# Designing an antibody Fv against a XerD-like recombinase domain

The target was the core-binding domain of the XerD-like tyrosine recombinase from Streptococcus mutans serotype c.

Target sequence (its residues carry no prefix): MITFISKFLASKSLTLNSQKSYLYDLQQFAEIIGEEVTPNKLKLYEQSLADLKVSAKKRKISAVNQFLFFLY

Starting Fv (heavy chain H: and light chain L:, each numbered sequentially): VH: QVQLVQSGAEVKKPGSSVKVSCKASGGTFSNYAYSWVRQAPGQGLEYLGYIMPIRDTARYNQKFKGRVTITADKSTSTAYMELSSLRSEDTAVYYCARIEKDYETYSYNFYWGQGTMVTVSS VL: DVVMTQSPLSLPVTLGQPASISCRSSQSQELFPDVFQQYWFQQRPGQSPRRLIYKVSNRASGVPDRFSGSGSGTDFTLKISRVEAEDVGVYYCMQLFLLPMTFGQGTKLEIK

Folding the sequences together gives this model.
């Protein structure tokens, strides 16, 4: 999974700041999920977002959604 | 234009194996997922598994544990499905489907092969 | 695996009348809008399946506007406002969740 984060970011036209933000969010996701995404692991990731502000949660959800669509 | 052309019909005995091919044209073969689905006579569609050639990864429906193997040959742009230890209930039409992403709608397009009839009879 | 359950499995309809098919999934995922996707497929006699509705309610290219999809969570519906002779076939509810696809049992639509 982690090896595909750079490939995903390269597929987008991003400013340096946007690239850093996506990279941070996707690395955090990969640490929670590991190498294989499963429905149960997605539930664990969702739970990890419970205490975040709405704006931070939305940003992370958007980044992960785009990355998972890229992967799969 | 995307085309998926499957190998011809096969008649097999119980306990043997069958390997169905699916040759793809159009686009870059390794950029897509290739799924296998079967349909027994008078029955519905049943998923077998898929392969993503760019990741060289395959996943399988647990119902077929250990009997199905899905592979891809990038040099010939061909996906394969092999089903072993055949039983009479494996008699079905076997379809391959290419799954393509659409980044404008964040959805999937499907391109189906013509189907391959596999008959298992004693 | 996500199980998709359709009803009815057999649907005889008079030409020009409406038809409705229901589908229920055993799981849903709403946090990531593009991770769980629900589709409707049509299989005419002797043909490979074709995509009718993608992502719950969007008609695929070339699909007449008499077909519509709706639903949320685990419950989905396909409607045909006025059944035509060319609509004969089997209709499948399908889902993609992390790419594995699974199908409902199918609903055979016939003209009375």
């Amino acid at each position: 999974m982690i090896t595909f984060i750079s490939k995903f970011l390269a597929s987008k036209s991003l400013t340096l700041n946007s690239q850093k933000s996506y990279l941070y969010d996707l690395q955090q996701f990969a640490e929670i999920i590991g190498e294989e995404v499963t429905p149960n692991k997605l539930k664990l990731y969702e739970q990890s977002l419970a205490d975040l502000k709405v704006s931070a949660k939305k940003r992370k959800i958007s980044a992960v959604n785009q990355f998972l669509f890229f992967l799969y | 234009q995307v085309q998926l052309v499957q190998s011809g019909a096969e008649v097999k005995k119980p306990g043997s194996s069958v390997k169905v091919s699916c040759k793809a044209s159009g686009g870059t073969f390794s950029n897509y997922a290739y799924s296998w689905v079967r349909q027994a006579p008078g029955q519905g569609l049943e998923y077998l598994g898929y392969i993503m050639p760019i990741r060289d990864t395959a996943r399988y429906n647990q119902k077929f544990k250990g009997r199905v193997t899905i592979t891809a040959d990038k040099s010939t742009s061909t996906a394969y499905m092999e089903l072993s230890s055949l039983r009479s209930e494996d008699t079905a039409v076997y379809y391959c489907a290419r799954i393509e992403k659409d980044y404008e709608t964040y959805s999937y397009n499907f391109y189906w092969g013509q189907g391959t009839m596999v008959t298992v009879s004693s | 695996d996500v199980v998709m359950t359709q009803s009815p499995l057999s649907l005889p309809v008079t030409l020009g009348q409406p038809a409705s098919i229901s589908c229920r999934s055993s799981q849903s995922q709403e946090l990531f809008p593009d991770v769980f996707q629900q589709y409707w497929f049509q299989q005419r006699p002797g043909q490979s399946p074709r995509r009718l509705i993608y992502k719950v309610s969007n008609r695929a290219s070339g699909v007449p506007d008499r077909f519509s999809g709706s639903g949320s969570g685990t419950d989905f519906t396909l409607k045909i406002s006025r059944v035509e002779a060319e609509d004969v076939g089997v209709y499948y509810c399908m889902q993609l969740f992390l790419l594995p696809m699974t199908f409902g049992q199918g609903t055979k639509l016939e003209i009375k």

Nothing was measured at the bench; every structure and outcome here was a computational prediction.

1. The first trial was L:Q29F + L:F32M. L:Q29 had no steady contact, while L:F32 lay against the target's Y45, I61, V64 and N65. Computationally, the variant bound more favorably than the starting Fv, and it became the working design. L:M32 traded Y45 for L42 and kept the other contacts, while L:F29 found no steady partner. Flexible methionine may have fitted this largely hydrophobic patch better than a rigid ring, though neither replacement was tested alone.

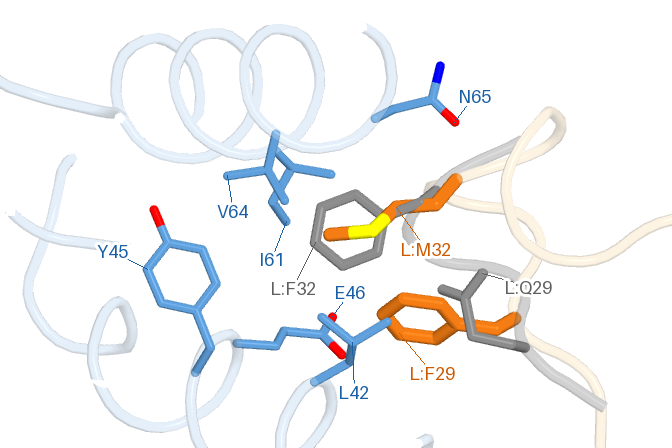
L:F32M and L:Q29F with target L42, Y45, I61, V64 and N65, showing old side chains in gray, new ones in orange and target residues in blue. Throughout, dashed lines are the polar contacts of just the one model drawn; only those that persist from model to model count as bonds in the text.

2. L:L31T + L:F97M changed a leucine touching E46 and a phenylalanine covering V37, T38, P39 and L42. The binder was predicted to grip far more loosely than the working design. It could not be placed reliably on the target. Losing the broad ring at L:97 was a plausible cause, but the threonine could also have contributed.

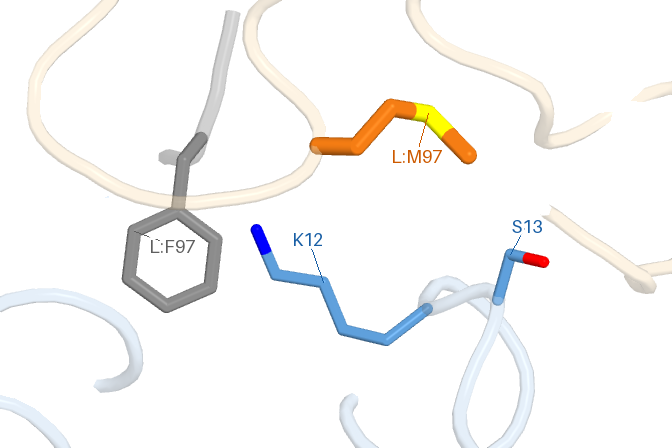
L:F97M with target K12 and S13, the earlier binder overlaid on the new pose.

3. In H:Y108I + L:D34V + L:V35Y, the original tyrosine touched F69, the aspartate hydrogen-bonded to N65 and touched F69, and the valine rested against N65 and L68. The computed outcome was a large loss of binding. No dependable pose emerged. Tyrosine may have been too bulky for the valine's place against the target helix, among other possible causes.

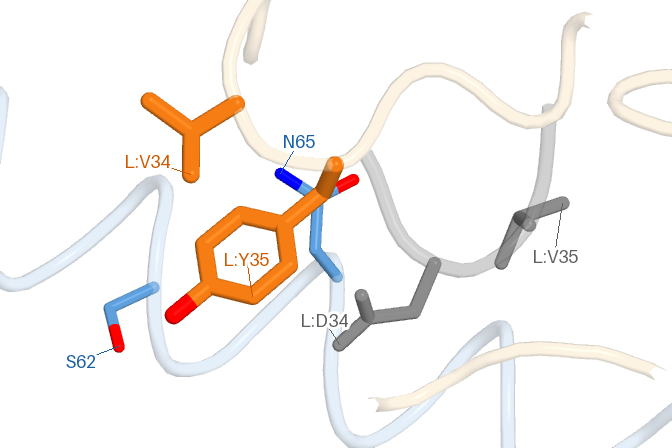
L:V35Y and L:D34V with target S62 and N65, the earlier binder overlaid on the new pose.

4. Next came H:T105E + L:P33G + L:D34L + L:P100I. L:D34 held N65 and F69, L:P33 grazed N65, and the others had no steady contact. Predicted affinity was essentially unchanged, so the working design stayed. L:L34 lost the side-chain hydrogen bond to N65 but kept the backbone one and lay against N65, Q66 and F69. Elsewhere, H:R59 formed a salt bridge with E36 and H:Y108 engaged Y72, while L:M32 left I61 and N65. Gains and losses may have canceled.

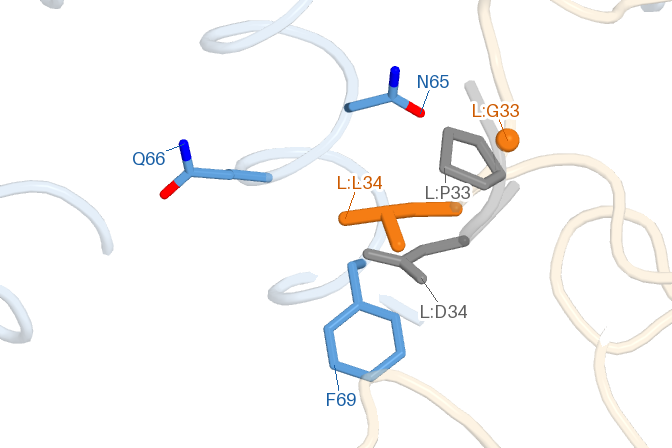
L:D34L and L:P33G with target N65, Q66 and F69.

5. H:Y103L + L:Q27I + L:M32R replaced a tyrosine on F69, a glutamine on K43, and the methionine among L42, I61, V64 and N65. This set fell far short of the working design in the prediction. Its placement was uncertain. Burying a charge is costly, so arginine in the methionine's hydrophobic site was a reasonable suspect.

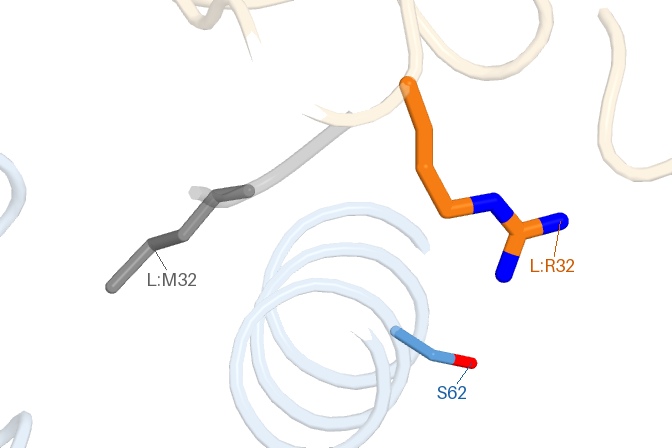
L:M32R with target S62, the earlier binder overlaid on the new pose.

6. H:Y108M + L:D34S + L:V35Y revisited the positions from trial 3, which together contacted N65, L68 and F69. The model indicated severely impaired binding. Again there was no trustworthy pose. Both trials removed the H:Y108 ring and L:D34 and put tyrosine at L:35, so these possible causes could not be separated.

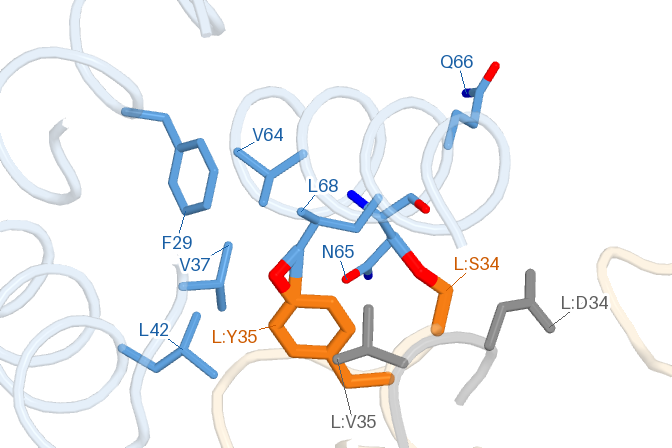
L:V35Y and L:D34S with target V37, L42, V64, N65, Q66 and L68.

7. Before H:R59D + H:K101R + L:D34S, H:R59 brushed E36 and L:D34 held N65 and F69. H:K101 hydrogen-bonded to the backbone of F69 and F70 and touched Y72. In the computation, this binder compared very unfavorably with the working design. No reliable complex was available to inspect. Aspartate might have repelled E36, or arginine might have fitted poorly where lysine met the end of the helix.

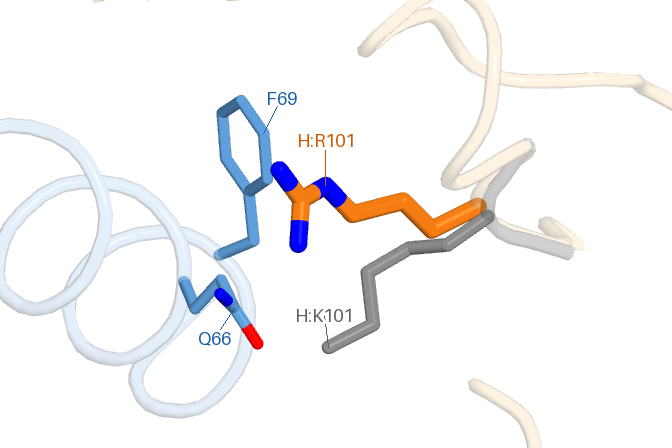
H:K101R with target Q66 and F69, the earlier binder overlaid on the new pose.

8. L:E30Q + L:F36Y altered two residues in CDR-L1, the first light-chain binding loop: a glutamate without steady contact and a phenylalanine against L42. With these replacements, the expected grip was far looser. The binder had no well-defined position, and the old contacts did not explain so large an effect from such conservative changes.

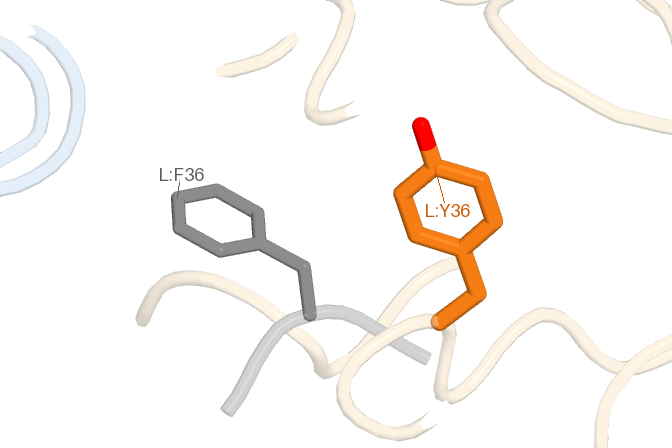
L:F36Y, the earlier binder overlaid on the new pose, with no target residue close enough to draw.

9. In H:R55Y + H:A58T + H:Y103L + L:A60D, the arginine had hydrogen-bonded to the L71 backbone and H:Y103 had rested on F69. Neither alanine had a steady partner. The predicted result was a large loss of binding. H:Y55 made no lasting contact, H:L103 only skimmed F69, and H:M52 and H:K101 came away from Y72. A poorer fit around the target's C-terminal end may have been responsible.

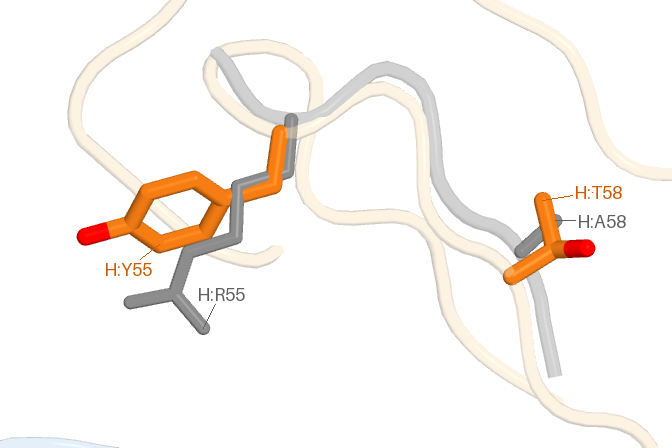
H:R55Y and H:A58T, the earlier binder overlaid on the new pose, with no target residue close enough to draw.

10. H:R55Y + H:Y103L + L:F29Q repeated the replacements facing L71 and F69 and reverted L:F29, which still lacked steady contact. Modeled affinity was greatly reduced. Yet every new residue found a partner: H:Y55 touched F4, H:L103 touched F69, and L:Q29 hydrogen-bonded to E46. These contacts did not explain the drop, although the overlap with trial 9 cast suspicion on the heavy-chain pair.

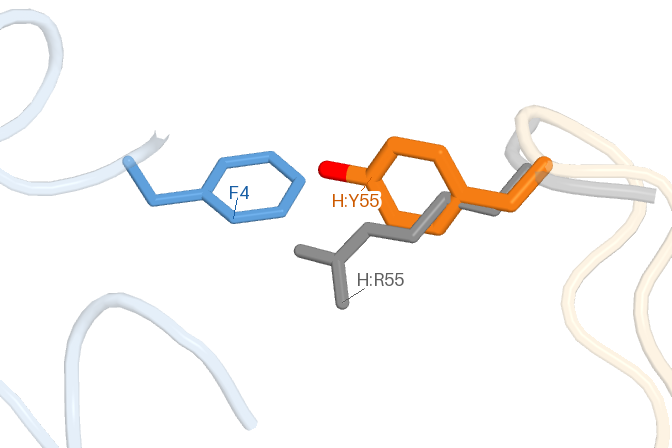
H:R55Y with target F4, the earlier binder overlaid on the new pose.

11. H:R55V + H:Y106L replaced the arginine on L71 and another CDR-H3 tyrosine on F69. The pair roughly matched the working design in predicted binding and was not kept. H:V55 reached F4, H:L106 stayed on F69, and L:F29 picked up P39. Apparently neither the arginine's hydrogen bond nor a ring at H:106 was indispensable.

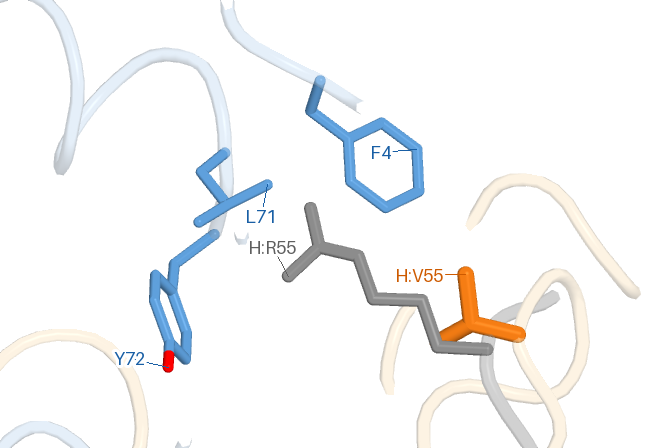
H:R55V with target F4, L71 and Y72.

12. H:M52R + H:Y106E + L:P100I changed a methionine on Y72, the tyrosine on F69 and a proline without steady contact. The model returned improved binding, and this became the working design. H:R52 hydrogen-bonded to the L71 backbone, H:E106 remained against F69, and L:I100 had no steady partner. H:R59 gained a salt bridge to E36, and H:Y108 bonded to the Y72 backbone. The added polar contacts may have helped, but those last two had also appeared in trial 4 without a net gain.

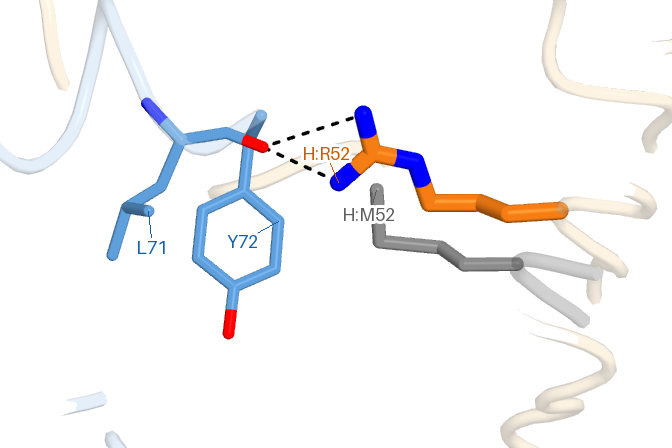
H:M52R with target L71 and Y72.

13. In H:N31D + H:R52D + L:D34L, the asparagine had no steady contact, the arginine bonded to L71, and the aspartate held N65 and F69. Computationally, the variant bound comparably to the working design, which stayed in place. H:D52 lost the L71 bond, while L:L34 kept its backbone bond to N65 and added Q66. New contacts elsewhere, including a backbone bond from L:S28 to K43, may have compensated.

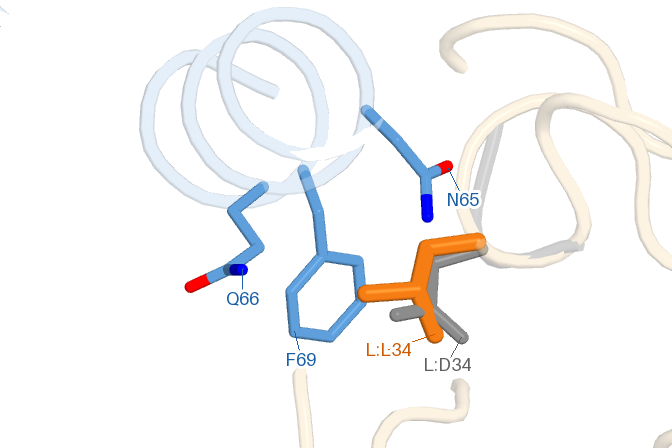
L:D34L with target N65, Q66 and F69.

14. H:R52M + L:Q27W + L:L99Y replaced the same arginine, a glutamine grazing P39 and N40, and a leucine on Y72. The binder was expected to grip about as tightly as before and was not adopted. L:W27 lay against P39 and K43, L:Y99 hydrogen-bonded to the Y72 backbone, and H:M52 scarcely reached L71. Both light-chain sites seemed to have room for large rings.

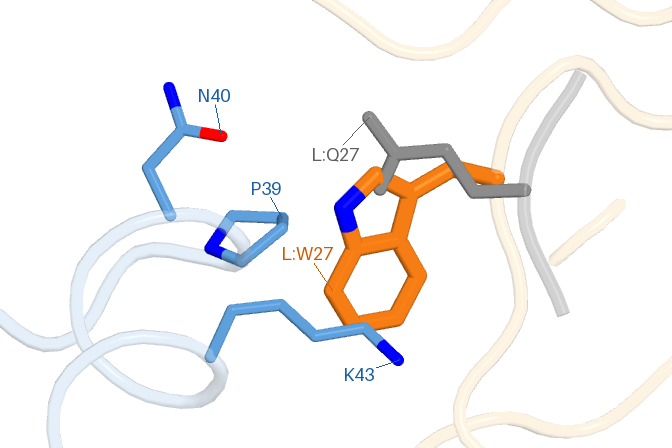
L:Q27W with target P39, N40 and K43.

15. L:D34L + L:F36Y changed the aspartate on N65 and F69 and the phenylalanine on P39 and L42. The computed outcome was no real change in binding, and the working design stood. Both new residues retained those partners. Since tyrosine was tolerated at L:36 here, trial 8 may have reflected L:E30Q or the different surrounding sequence.

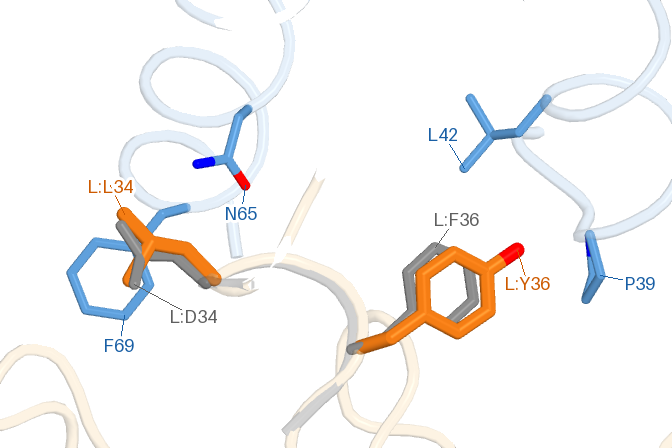
L:D34L and L:F36Y with target P39, L42, N65 and F69.

16. Before H:D102N + L:L31G + L:P33G + L:D34L, H:D102 brushed F69, L:L31 touched I61, L:P33 grazed N65, and L:D34 held N65 and F69. Predicted affinity improved slightly, and all four replacements entered the working design. L:G31 made a new backbone hydrogen bond to N65, L:L34 preserved the existing one, and L:F29 reached I61. H:N102 and L:G33 remained marginal contacts. The glycines may have let the loop settle against the helix, though no single replacement could be credited.

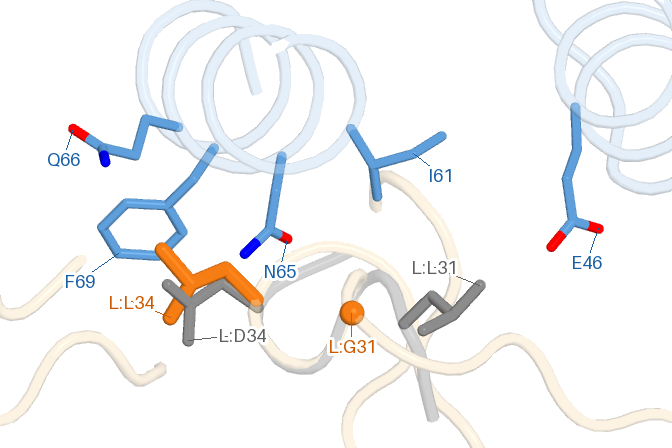
L:D34L and L:L31G with target E46, I61, N65, Q66 and F69.

17. H:E106Y + L:F29Q + L:L34G replaced the glutamate on F69, a phenylalanine now nestled among L42, K43, E46 and I61, and the leucine on N65 and F69. This set underperformed the working design in predicted binding. H:Y106 still touched F69, but L:Q29 had no steady partner, L:G34 hardly met N65, and L:V35 lost its backbone bond there. Removing two hydrophobic side chains from CDR-L1 probably contributed.

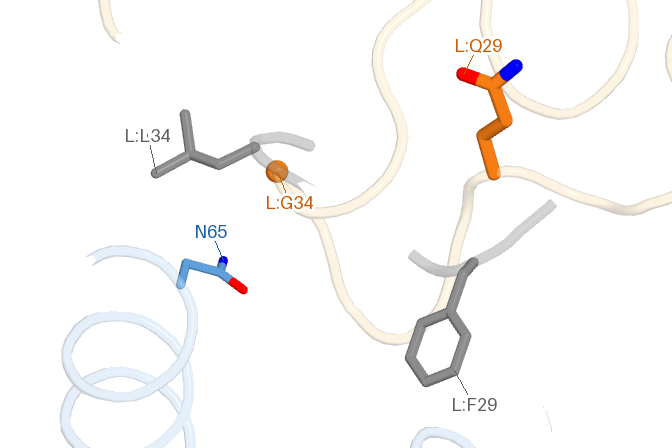
L:F29Q and L:L34G with target N65, the earlier binder overlaid on the new pose.

18. H:Y103M + H:E106D + L:F29D + L:V35N changed two residues on F69, the same phenylalanine, and the valine on N65 and L68. The model showed greatly impaired binding. Both heavy-chain residues stayed on F69, whereas L:D29 and L:N35 lost steady contact and L:M32 left I61 and N65. Polar side chains likely suited these hydrophobic sites poorly, and E46 may have repelled L:D29.

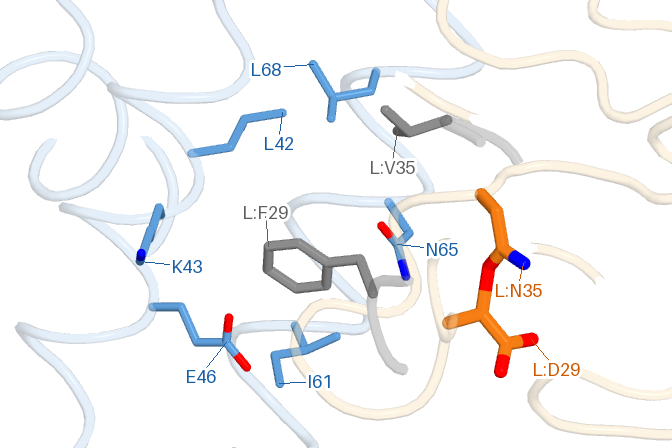
L:F29D and L:V35N with target L42, K43, E46, I61, N65 and L68.

19. In L:G31S + L:M32F + L:L34H, the glycine had bonded to N65, the methionine had touched L42, I61, V64 and N65, and the leucine had covered N65 and F69. By computation, the variant bound less favorably than the working design. L:S31 added a hydrogen bond to E46, but L:H34 lost F69, and L:F29 left L42, E46 and I61 for P39. The larger residues at L:31 and L:32 may have crowded it out.

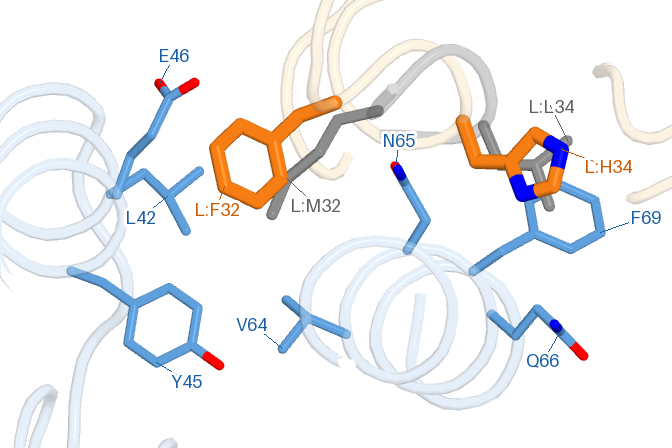
L:M32F and L:L34H with target L42, Y45, E46, V64, N65 and F69.

The best design came from trial 16 and carried the replacements of trials 1, 12 and 16: H:M52R + H:D102N + H:Y106E + L:Q29F + L:L31G + L:F32M + L:P33G + L:D34L + L:P100I. Its predicted binding was far better than that of the starting Fv, and its interface was modeled with confidence.

Final sequence: VH: QVQLVQSGAEVKKPGSSVKVSCKASGGTFSNYAYSWVRQAPGQGLEYLGYIRPIRDTARYNQKFKGRVTITADKSTSTAYMELSSLRSEDTAVYYCARIEKNYETESYNFYWGQGTMVTVSS VL: DVVMTQSPLSLPVTLGQPASISCRSSQSFEGMGLVFQQYWFQQRPGQSPRRLIYKVSNRASGVPDRFSGSGSGTDFTLKISRVEAEDVGVYYCMQLFLLIMTFGQGTKLEIK

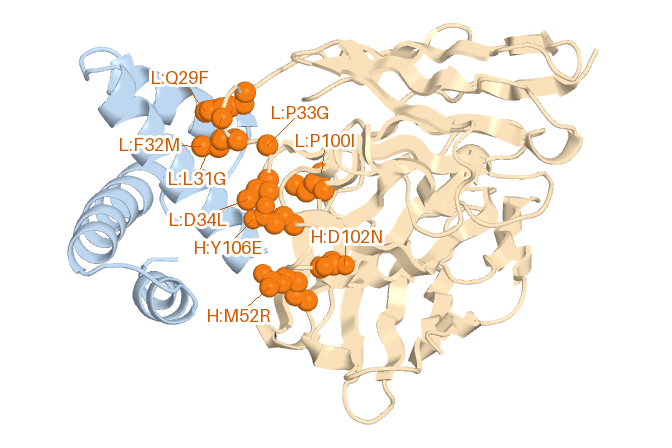
The whole final complex, with the target in pale blue, the binder in pale orange and side chains that differ from the start as orange spheres.

Against this target, the predictions favored a hydrophobic light-chain surface over P39, L42, I61, V64 and L68. That meant phenylalanine at L:29, flexible methionine at L:32, compact valine at L:35 and aromatic rings at L:36 and L:97, with L:L98 and L:L99 extending to Y72. The polar anchor was N65, held by the backbone at L:31, L:34 and L:35, perhaps helped by the nearby glycines. Either leucine or aspartate served at L:34.

On the heavy chain, the favored designs surrounded F69 with H:Y103, H:Y108 and the more permissive position H:106. They also offered hydrogen bonds to the backbone from F69 to Y72, through H:K101, H:Y108 and the replaceable arginines at H:52 and H:55.

The predictions disfavored sets that put polar residues at L:29, charge or a ring at L:32, or tyrosine or asparagine at L:35. The same held for sets that replaced L:E30, L:F97, H:K101, H:Y103 or H:Y108. Because replacements always came in groups, each of these preferences remained an inference, and an extra hydrogen bond was no guarantee of better predicted binding.